# Side-Chain Swaps on a Nanobody Against a Response Regulator

The target is a two-component system response regulator from Enterobacteriaceae, possibly one domain of it.

Target sequence: MKLLIVEDEKKTGEYLTKGLTEAGFVVDLADNGLNGYHLAMTGDYDLIILDIMLPDVNGWDIVRMLRSANKGMPILLLTALGTIEHRVKGLELGGG

Starting nanobody, numbered straight along the chain: EVQLVESGGGLVQAGGSLRLSCVASGITIENNVLAWYRQPPGNERDWVATIVDDSTYYADSVKGRFTVSRDNAKNTLYLQMNSLEPEDTATYYCWDGDNDIWGQGTLVTVSS

This is the structural model for those sequences.
């Protein structure tokens, strides 16, 4: 199972990467939103873990652009604005 | 053939303004994630600005001075740079994130 983490905060990104790798996942880390978008468009990921609050592009714009390009993998959003994240991601992840 | 070509760079005095253009051919840039980057002499390439539809994002160092925009009819991405400072001296590159295409760059030199 191959995961992409998009997170600009170094400690958080390294923590998530270490924990998920130790859990047996193959993990790629993008430390900015634009690189995360590029990897998501070109890679074969089973799940994306995405920080909404990225300085170079909002995570909601990334989600919209990926879905417009028919990238249908689940996306788990990490955000301080949980209510917006919960509505969108609950439908996409849980609507299965 | 798909390419991005930047233009509009040059020598400008501090406090001056420049408008960079990035013309796309072989693709349409409408609905793409587009960005400007810059590479100061002897340094790494740094993110400057992003445009996605009507949303724009800027690095802290350029907020309030630079404006990114696009003209879909001309298939062109712009960067309006005002109140230029010597620290803005760099080669400026445009990037299309949907196609992973970079331009060749245009040099901006800001003299004091």

Nothing here was measured in a binding experiment: the structures and the effects of every swap are computed predictions.

## CDR2 and CDR3, positions 52, 97 and 100

Q: Should I expect V52W/D100G to leave binding to the target intact, or change it?

A: Change it, for the worse, and the predicted drop is large. In the starting design, binder V52 in CDR2 rests against target D61 and M65, while binder D100 in CDR3 lies against target H38. With both swaps in place, the model settles on no dependable arrangement, so there are no new contacts to read. Tryptophan is probably too bulky for a spot that held valine, and glycine leaves D100's place empty, but this mutant cannot say which matters more. Neither swap is kept.

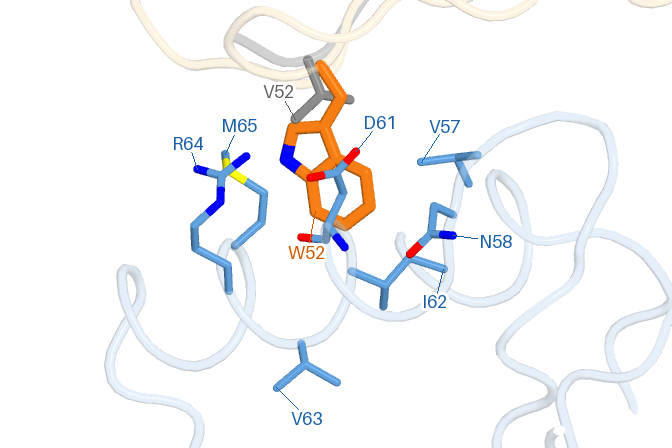
V52W laid onto the earlier design's pose, with the old side chain gray, the new one orange and target residues including V57, D61 and M65 blue. Dashes in these pictures mark polar contacts in a single prediction; the text goes by what most predictions agree on, which may be fewer bonds.

Q: Gain, loss or no change from V52I/G97L?

A: Gain, by prediction. Binder I52 keeps V52's hold on target D61 and M65 and adds V57. In CDR3, G97 only grazed target Y37; L97 now lies against both L34 and Y37. Binder W95 gives up its own contact with L34 in exchange. The likely reason is added greasy surface facing greasy target side chains, though the swaps came together and cannot be credited separately. Both are carried forward, so the current lead now has I52 and L97.

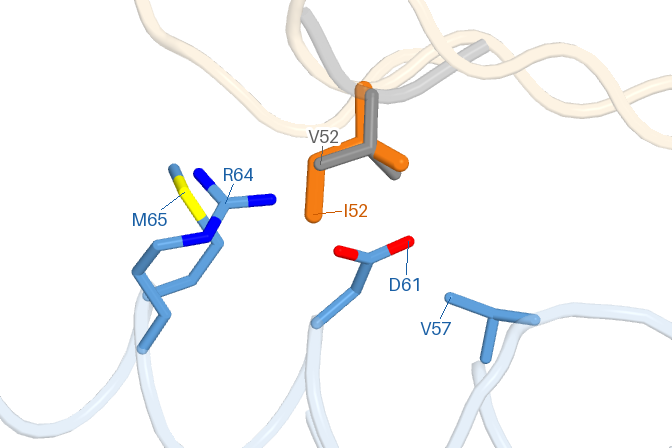
V52I beside target residues V57, D61, R64 and M65.

Q: Does the D100E mutant bind the target less well than the current lead?

A: Yes, far less well, according to the prediction. D100 sits in CDR3 against target H38. Glutamate has the same negative charge on a slightly longer side chain, yet the model no longer finds a pose it can stand behind. Since charge is preserved, the extra length is the plausible culprit. D100 stays in the lead.

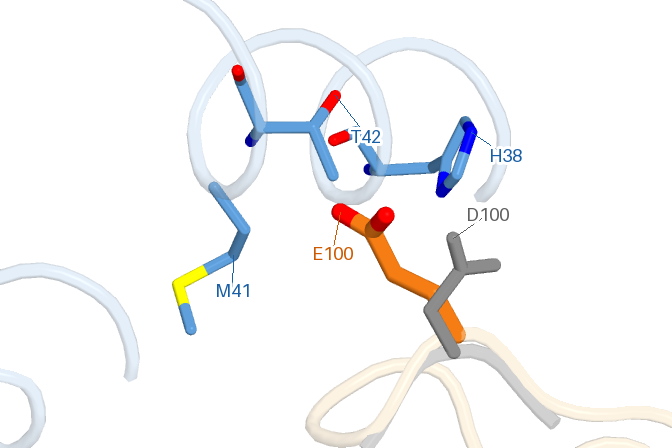
D100E laid onto the earlier design's pose, near target residues H38, M41 and T42.

## CDR1 and its CDR3 neighbors

Q: Does A35S/L97P improve binding to the target?

A: No, it is predicted to make binding much worse. Binder A35, in CDR1, has only a glancing contact with target L34, while L97 in CDR3 lies against L34 and Y37. No trustworthy pose comes out for the mutant. Proline is rigid and restricts the backbone, so it may disturb the CDR3 loop, but A35S changed at the same time and its share is unknown. The lead keeps A35 and L97.

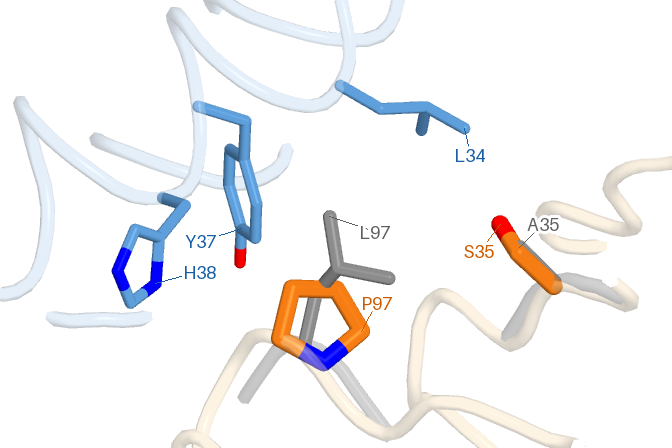
L97P and A35S laid onto the earlier design's pose, near target residues L34, Y37 and H38.

Q: Would N32F/L97F strengthen how the binder grips the target?

A: No, the grip is predicted to weaken greatly. Binder N32, in CDR1, just grazes target M65; L97 covers L34 and Y37. Phenylalanine is greasy too, but it is bulkier than either residue it replaces, and the modelled complex loses its definition. Crowding is a reasonable guess, with no way to tell which of the two positions suffers. Both swaps are dropped.

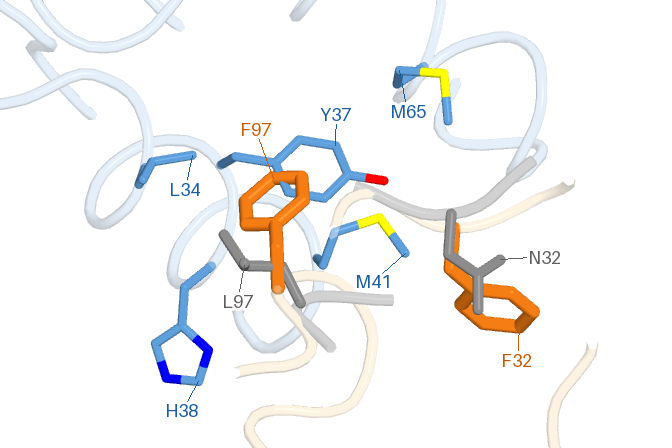
L97F and N32F laid onto the earlier design's pose, near target residues including L34, Y37 and M65.

Q: Should I expect E30S/D100R to leave binding to the target intact, or change it?

A: Change it, for the worse, with a large predicted loss. Binder E30 in CDR1 has no lasting contact with the target, so there is little there to lose. D100, by contrast, lies against target H38, and arginine is both much longer and oppositely charged. The mutant's contacts cannot be read with any assurance. The D100 swap looks the likelier cause, but the pair alone does not prove it. The lead is unchanged.

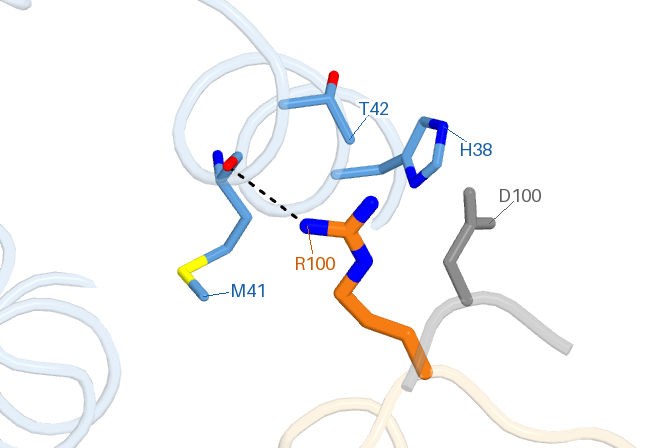
D100R beside target residues H38, M41 and T42.

## The CDR2 face

Q: Gain, loss or no change from I52T/Y57D?

A: Loss, and a large one by prediction. In the lead, binder I52 covers target V57, D61 and M65. Binder Y57, also in CDR2, lies across D56, V57 and N58 and hydrogen-bonds to the backbone of N58 and to D61. In the mutant, T52 offers a hydrogen bond to D61 instead of greasy contact, and D57 merely skims its neighbors. T50 gains contact with V57 and S55 a hydrogen bond to D61, but these do not make up the difference. Aspartate loses the aromatic ring and brings negative charge near the target's own D56 and D61, a probable handicap. Neither swap is adopted.

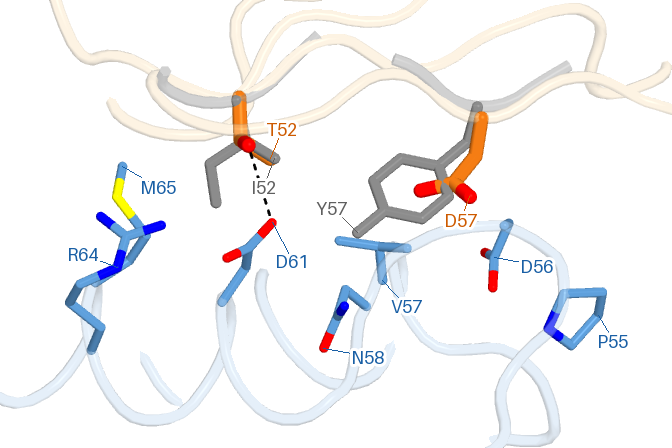
Y57D and I52T beside target residues including D56, V57, N58 and D61.

Q: Does the Y57L/D98N mutant bind the target less well than the current lead?

A: Yes, much less well in the prediction. Binder Y57 supplies both ring contact and hydrogen bonds around target D56, V57, N58 and D61. Binder D98, in CDR3, touches target Y37 and hydrogen-bonds to it. The mutant gives no pose worth interpreting. Leucine is greasy but cannot hydrogen-bond through its side chain, which may explain part of the loss; the share due to D98N is unclear from this pair. Y57 and D98 both remain.

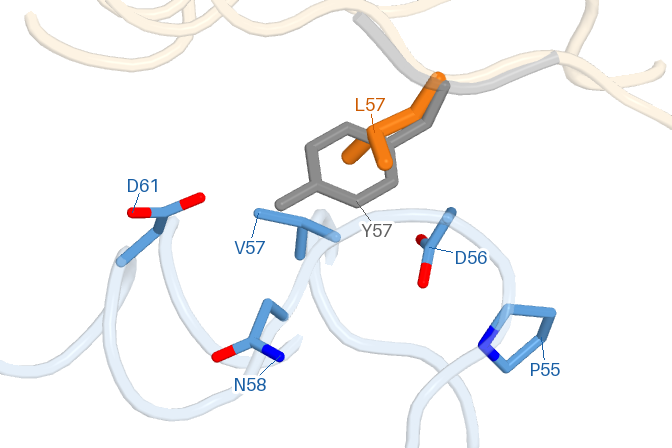
Y57L laid onto the earlier design's pose, near target residues P55, D56, V57, N58 and D61.

Q: Does V33E/I52N improve binding to the target?

A: No, it makes predicted binding far worse. Binder V33, in CDR1, nestles against target Y37 and M65, and I52 covers V57, D61 and M65. The swaps put a charged side chain and a polar one where greasy ones had been, and the model cannot place the mutant reliably. Losing greasy contact around M65 is a sensible explanation, though the two changes cannot be separated. The lead keeps V33 and I52.

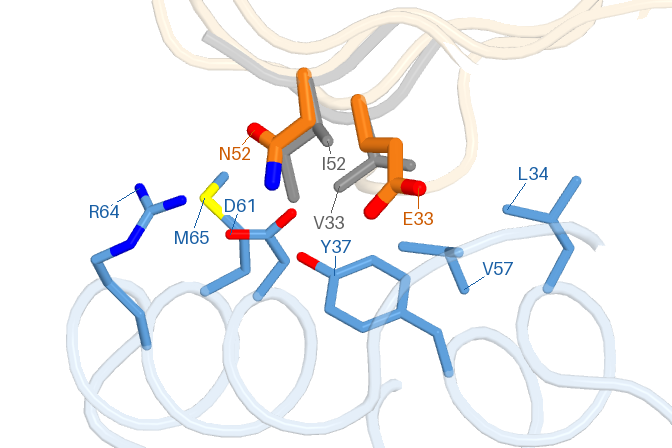
V33E and I52N laid onto the earlier design's pose, near target residues including Y37, V57, D61 and M65.

## CDR3 against target Y37 and H38

Q: Would V33T/D100Y strengthen how the binder grips the target?

A: No, it is predicted to weaken the grip severely. V33T keeps a similar size but adds a polar hydroxyl beside target Y37 and M65. D100Y replaces a small acid with a large ring next to H38. No firm pose emerges. The jump in size at position 100 is one likely problem, but V33T may contribute too. Neither swap goes forward.

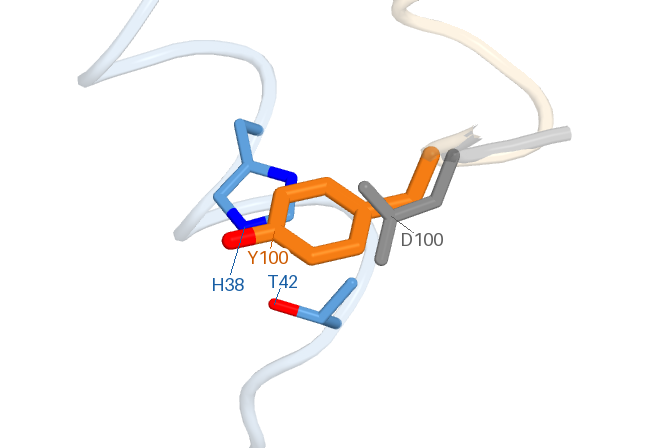
D100Y laid onto the earlier design's pose, near target residues H38 and T42.

Q: Should I expect D100R, on its own, to leave binding to the target intact, or change it?

A: Change it, for the worse, again with a large predicted loss. This mutant isolates a swap seen earlier alongside E30S, and it shows that D100R is enough to cause a heavy loss without any help. The old contact with target H38 is replaced by nothing the model can fix in place. Arginine's greater length is a fair suspect, since the longer D100E failed as well. D100 stays.

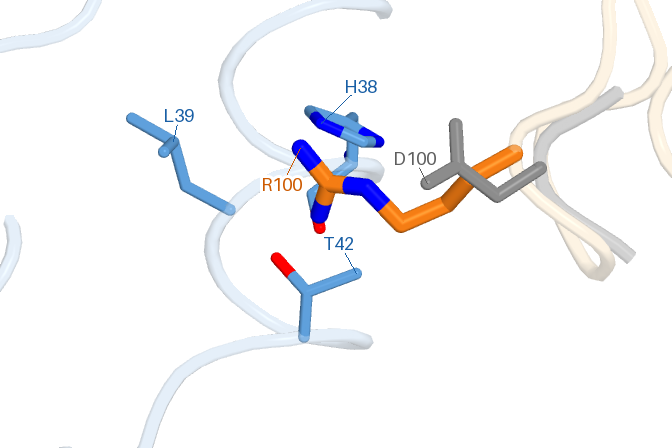
D100R laid onto the earlier design's pose, near target residues H38, L39 and T42.

Q: Gain, loss or no change from D98E?

A: Loss, predicted to be large. Oddly, the contacts look the same: binder E98, like D98, touches target Y37 and hydrogen-bonds to it. The contacts therefore do not explain the result. Glutamate is longer with the same charge, so a poorer fit in CDR3 is possible, but that is only a guess. The lead holds on to D98.

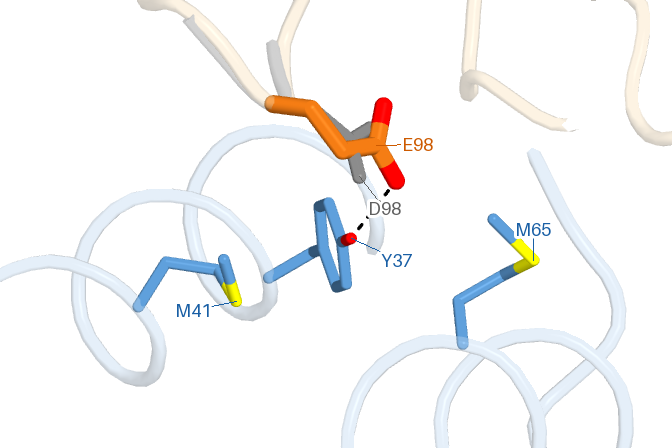
D98E beside target residues Y37, M41 and M65.

Q: Does the N32T/D98N mutant bind the target less well than the current lead?

A: No, it is predicted to bind better. Binder T32 grazes target M65 just as N32 did, and N98 keeps both the contact and the hydrogen bond with target Y37. The visible contacts hardly change, so they do not account for the gain. One possibility is that asparagine, close to aspartate in size but uncharged, is easier to bury beside Y37; N32T could also be helping. Both swaps are carried forward, and the current lead now has T32, I52, L97 and N98.

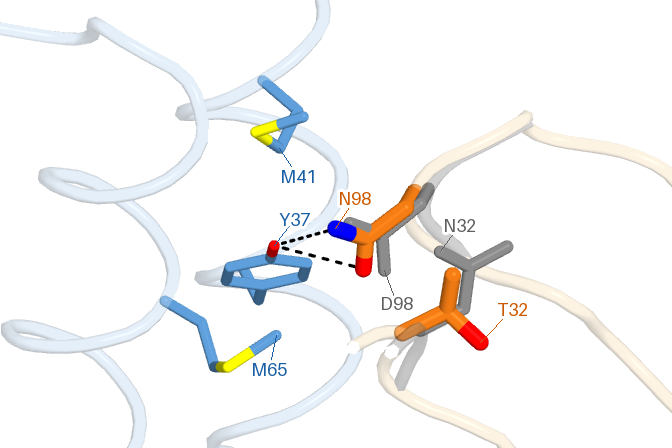
D98N and N32T beside target residues Y37, M41 and M65.

Q: Does N98D/D100R improve binding to the target?

A: No, it makes predicted binding far worse. N98D restores the earlier aspartate beside target Y37. In this lead D100 has only a light touch on target H38 and T42, yet replacing it with arginine again coincides with a collapse of the modelled pose. Arginine's size is a likely part of the trouble, given its earlier failure alone; the cost of N98D cannot be singled out. The lead keeps N98 and D100.

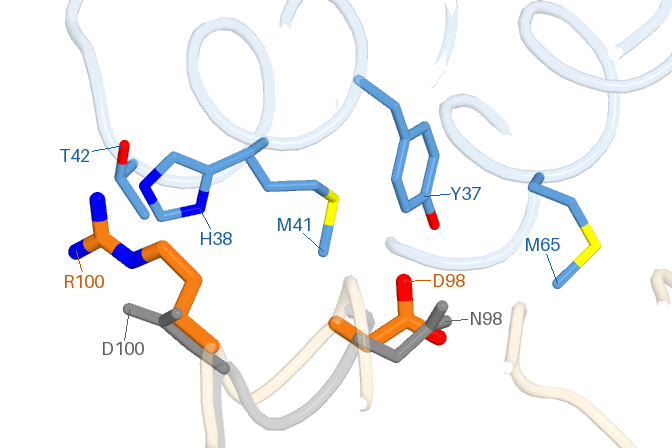
D100R and N98D laid onto the earlier design's pose, near target residues including Y37, H38 and T42.

## CDR2 and its surroundings

Q: Would I52V strengthen how the binder grips the target?

A: Yes, the prediction is a stronger grip. Binder V52 still rests against target D61 and M65 but lets go of V57, while binder Y57 gains a hydrogen bond to N58. The smaller side chain may simply fit this spot more comfortably. This swap was made alone, so the gain belongs to it, and it returns position 52 to its starting residue. The current lead now has V52 along with T32, L97 and N98.

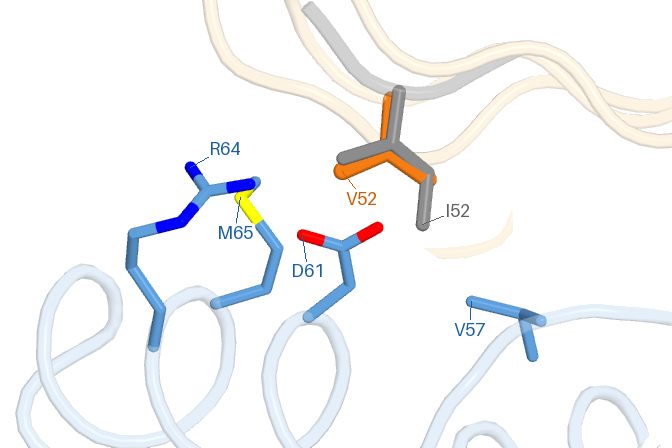
I52V beside target residues V57, D61, R64 and M65.

Q: Should I expect T32S/A35S to leave binding to the target intact, or change it?

A: Change it, for the worse, by a large predicted margin. Both CDR1 positions keep their faint contacts, S32 with target M65 and S35 with L34. What disappears is the hydrogen bond from binder Y57 to target N58. That seems too little to explain so big a drop. Serine at 35 does put a polar group near greasy L34, which may hurt, but the swaps are not separated. T32 and A35 stay.

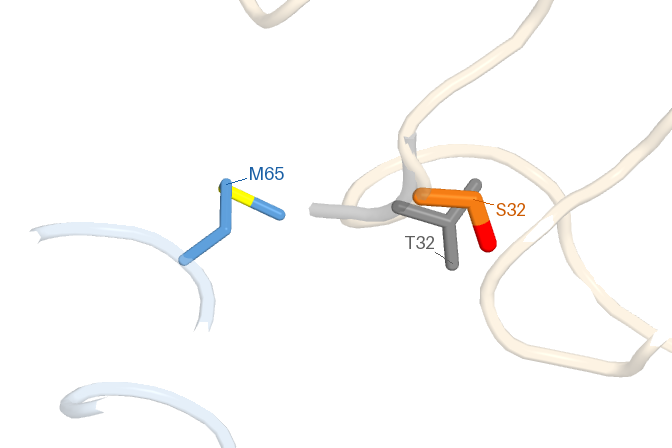
T32S beside target residue M65.

Q: Gain, loss or no change from T50I?

A: Loss, predicted to be large. Binder T50, in CDR2, uses its side chain to hydrogen-bond to the backbone of target D56. Isoleucine's side chain cannot form any hydrogen bond, and the mutant yields no pose to rely on. As the only swap, it carries the whole loss, and the missing hydrogen bond is the natural explanation. T50 is retained.

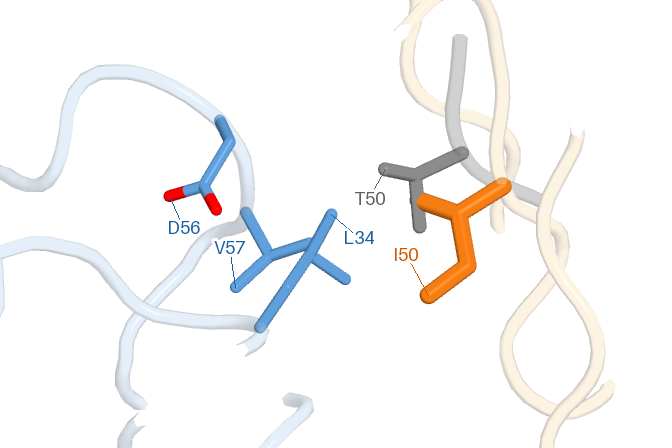
T50I laid onto the earlier design's pose, near target residues L34, D56 and V57.

Q: Does the L97A mutant bind the target less well than the current lead?

A: Yes, less well by prediction, though this is not among the heaviest losses. Binder A97 still meets target Y37 but no longer reaches L34. Its backbone picks up a hydrogen bond to H38, and binder W95 moves its contact from H38 to L34. Alanine offers less greasy surface than leucine, which probably outweighs what is gained. L97 remains.

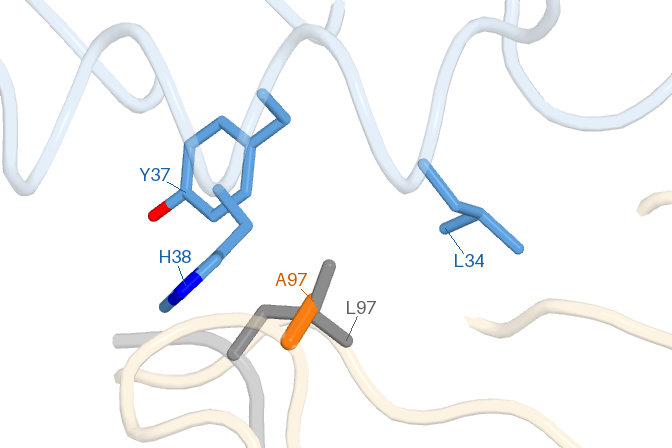
L97A beside target residues L34, Y37 and H38.

Q: Does S55G/N98S improve binding to the target?

A: No, it makes predicted binding far worse. Binder S55, in CDR2, hydrogen-bonds to target D61 in the lead; glycine has no side chain to do so. S98 keeps the hydrogen bond to target Y37 but loses the broader contact, and Y57 loses its hydrogen bond to N58. Shorter side chains giving up contact fits the result, without showing which swap costs more. The lead stands.

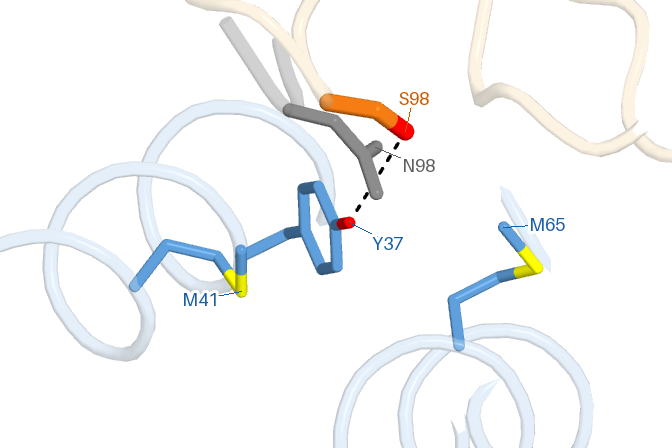
N98S beside target residues Y37, M41 and M65.

## The final design

The best design overall is the lead with T32, L97 and N98, and with V52 as at the start. It is predicted to bind far better than the starting design.

Final nanobody: EVQLVESGGGLVQAGGSLRLSCVASGITIENTVLAWYRQPPGNERDWVATIVDDSTYYADSVKGRFTVSRDNAKNTLYLQMNSLEPEDTATYYCWDLNNDIWGQGTLVTVSS

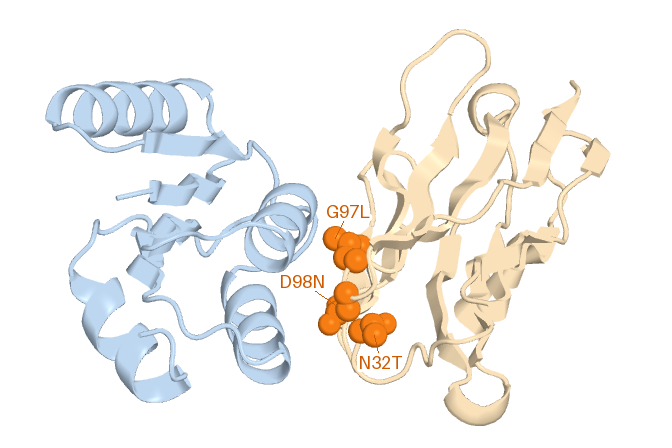
The whole final complex, with the target pale blue, the binder pale orange, and the side chains that differ from the start as orange spheres.

## What this target wants from a binder

The predictions favor greasy side chains of the right size against target L34, Y37 and M65. At 97, leucine is the best residue tried: alanine alone is worse, while proline and phenylalanine failed in pairs. At 52, valine beats isoleucine in a direct comparison; tryptophan, threonine and asparagine all appeared in losing pairs. V33 is also worth keeping, although its polar replacements were never tested alone.

Around target D56, N58 and D61, the binder needs hydrogen-bonding side chains. T50 has the clearest support, since isoleucine alone brings a large predicted loss. Y57 combines a ring with hydrogen bonds, and both of its replacements came in losing pairs. S55 appears useful, with the same caution.

Beside target Y37, asparagine at 98 is favored. It appears in one losing pair, with Y57L, and one winning pair, with N32T, so its own effect is not isolated. Glutamate there is clearly disfavored. At 100, keep aspartate: glutamate and arginine each cause large predicted losses alone, so keeping the negative charge is not enough, and size seems to matter.

Above all, avoid oversized side chains at tight positions, and avoid polar or charged groups where the target offers greasy surface. Treat A35 as best left alone, since serine there appeared only in losing pairs. Finally, some large predicted effects, such as D98E, leave the contacts looking unchanged, so a tidy list of contacts is no guarantee of a good binder.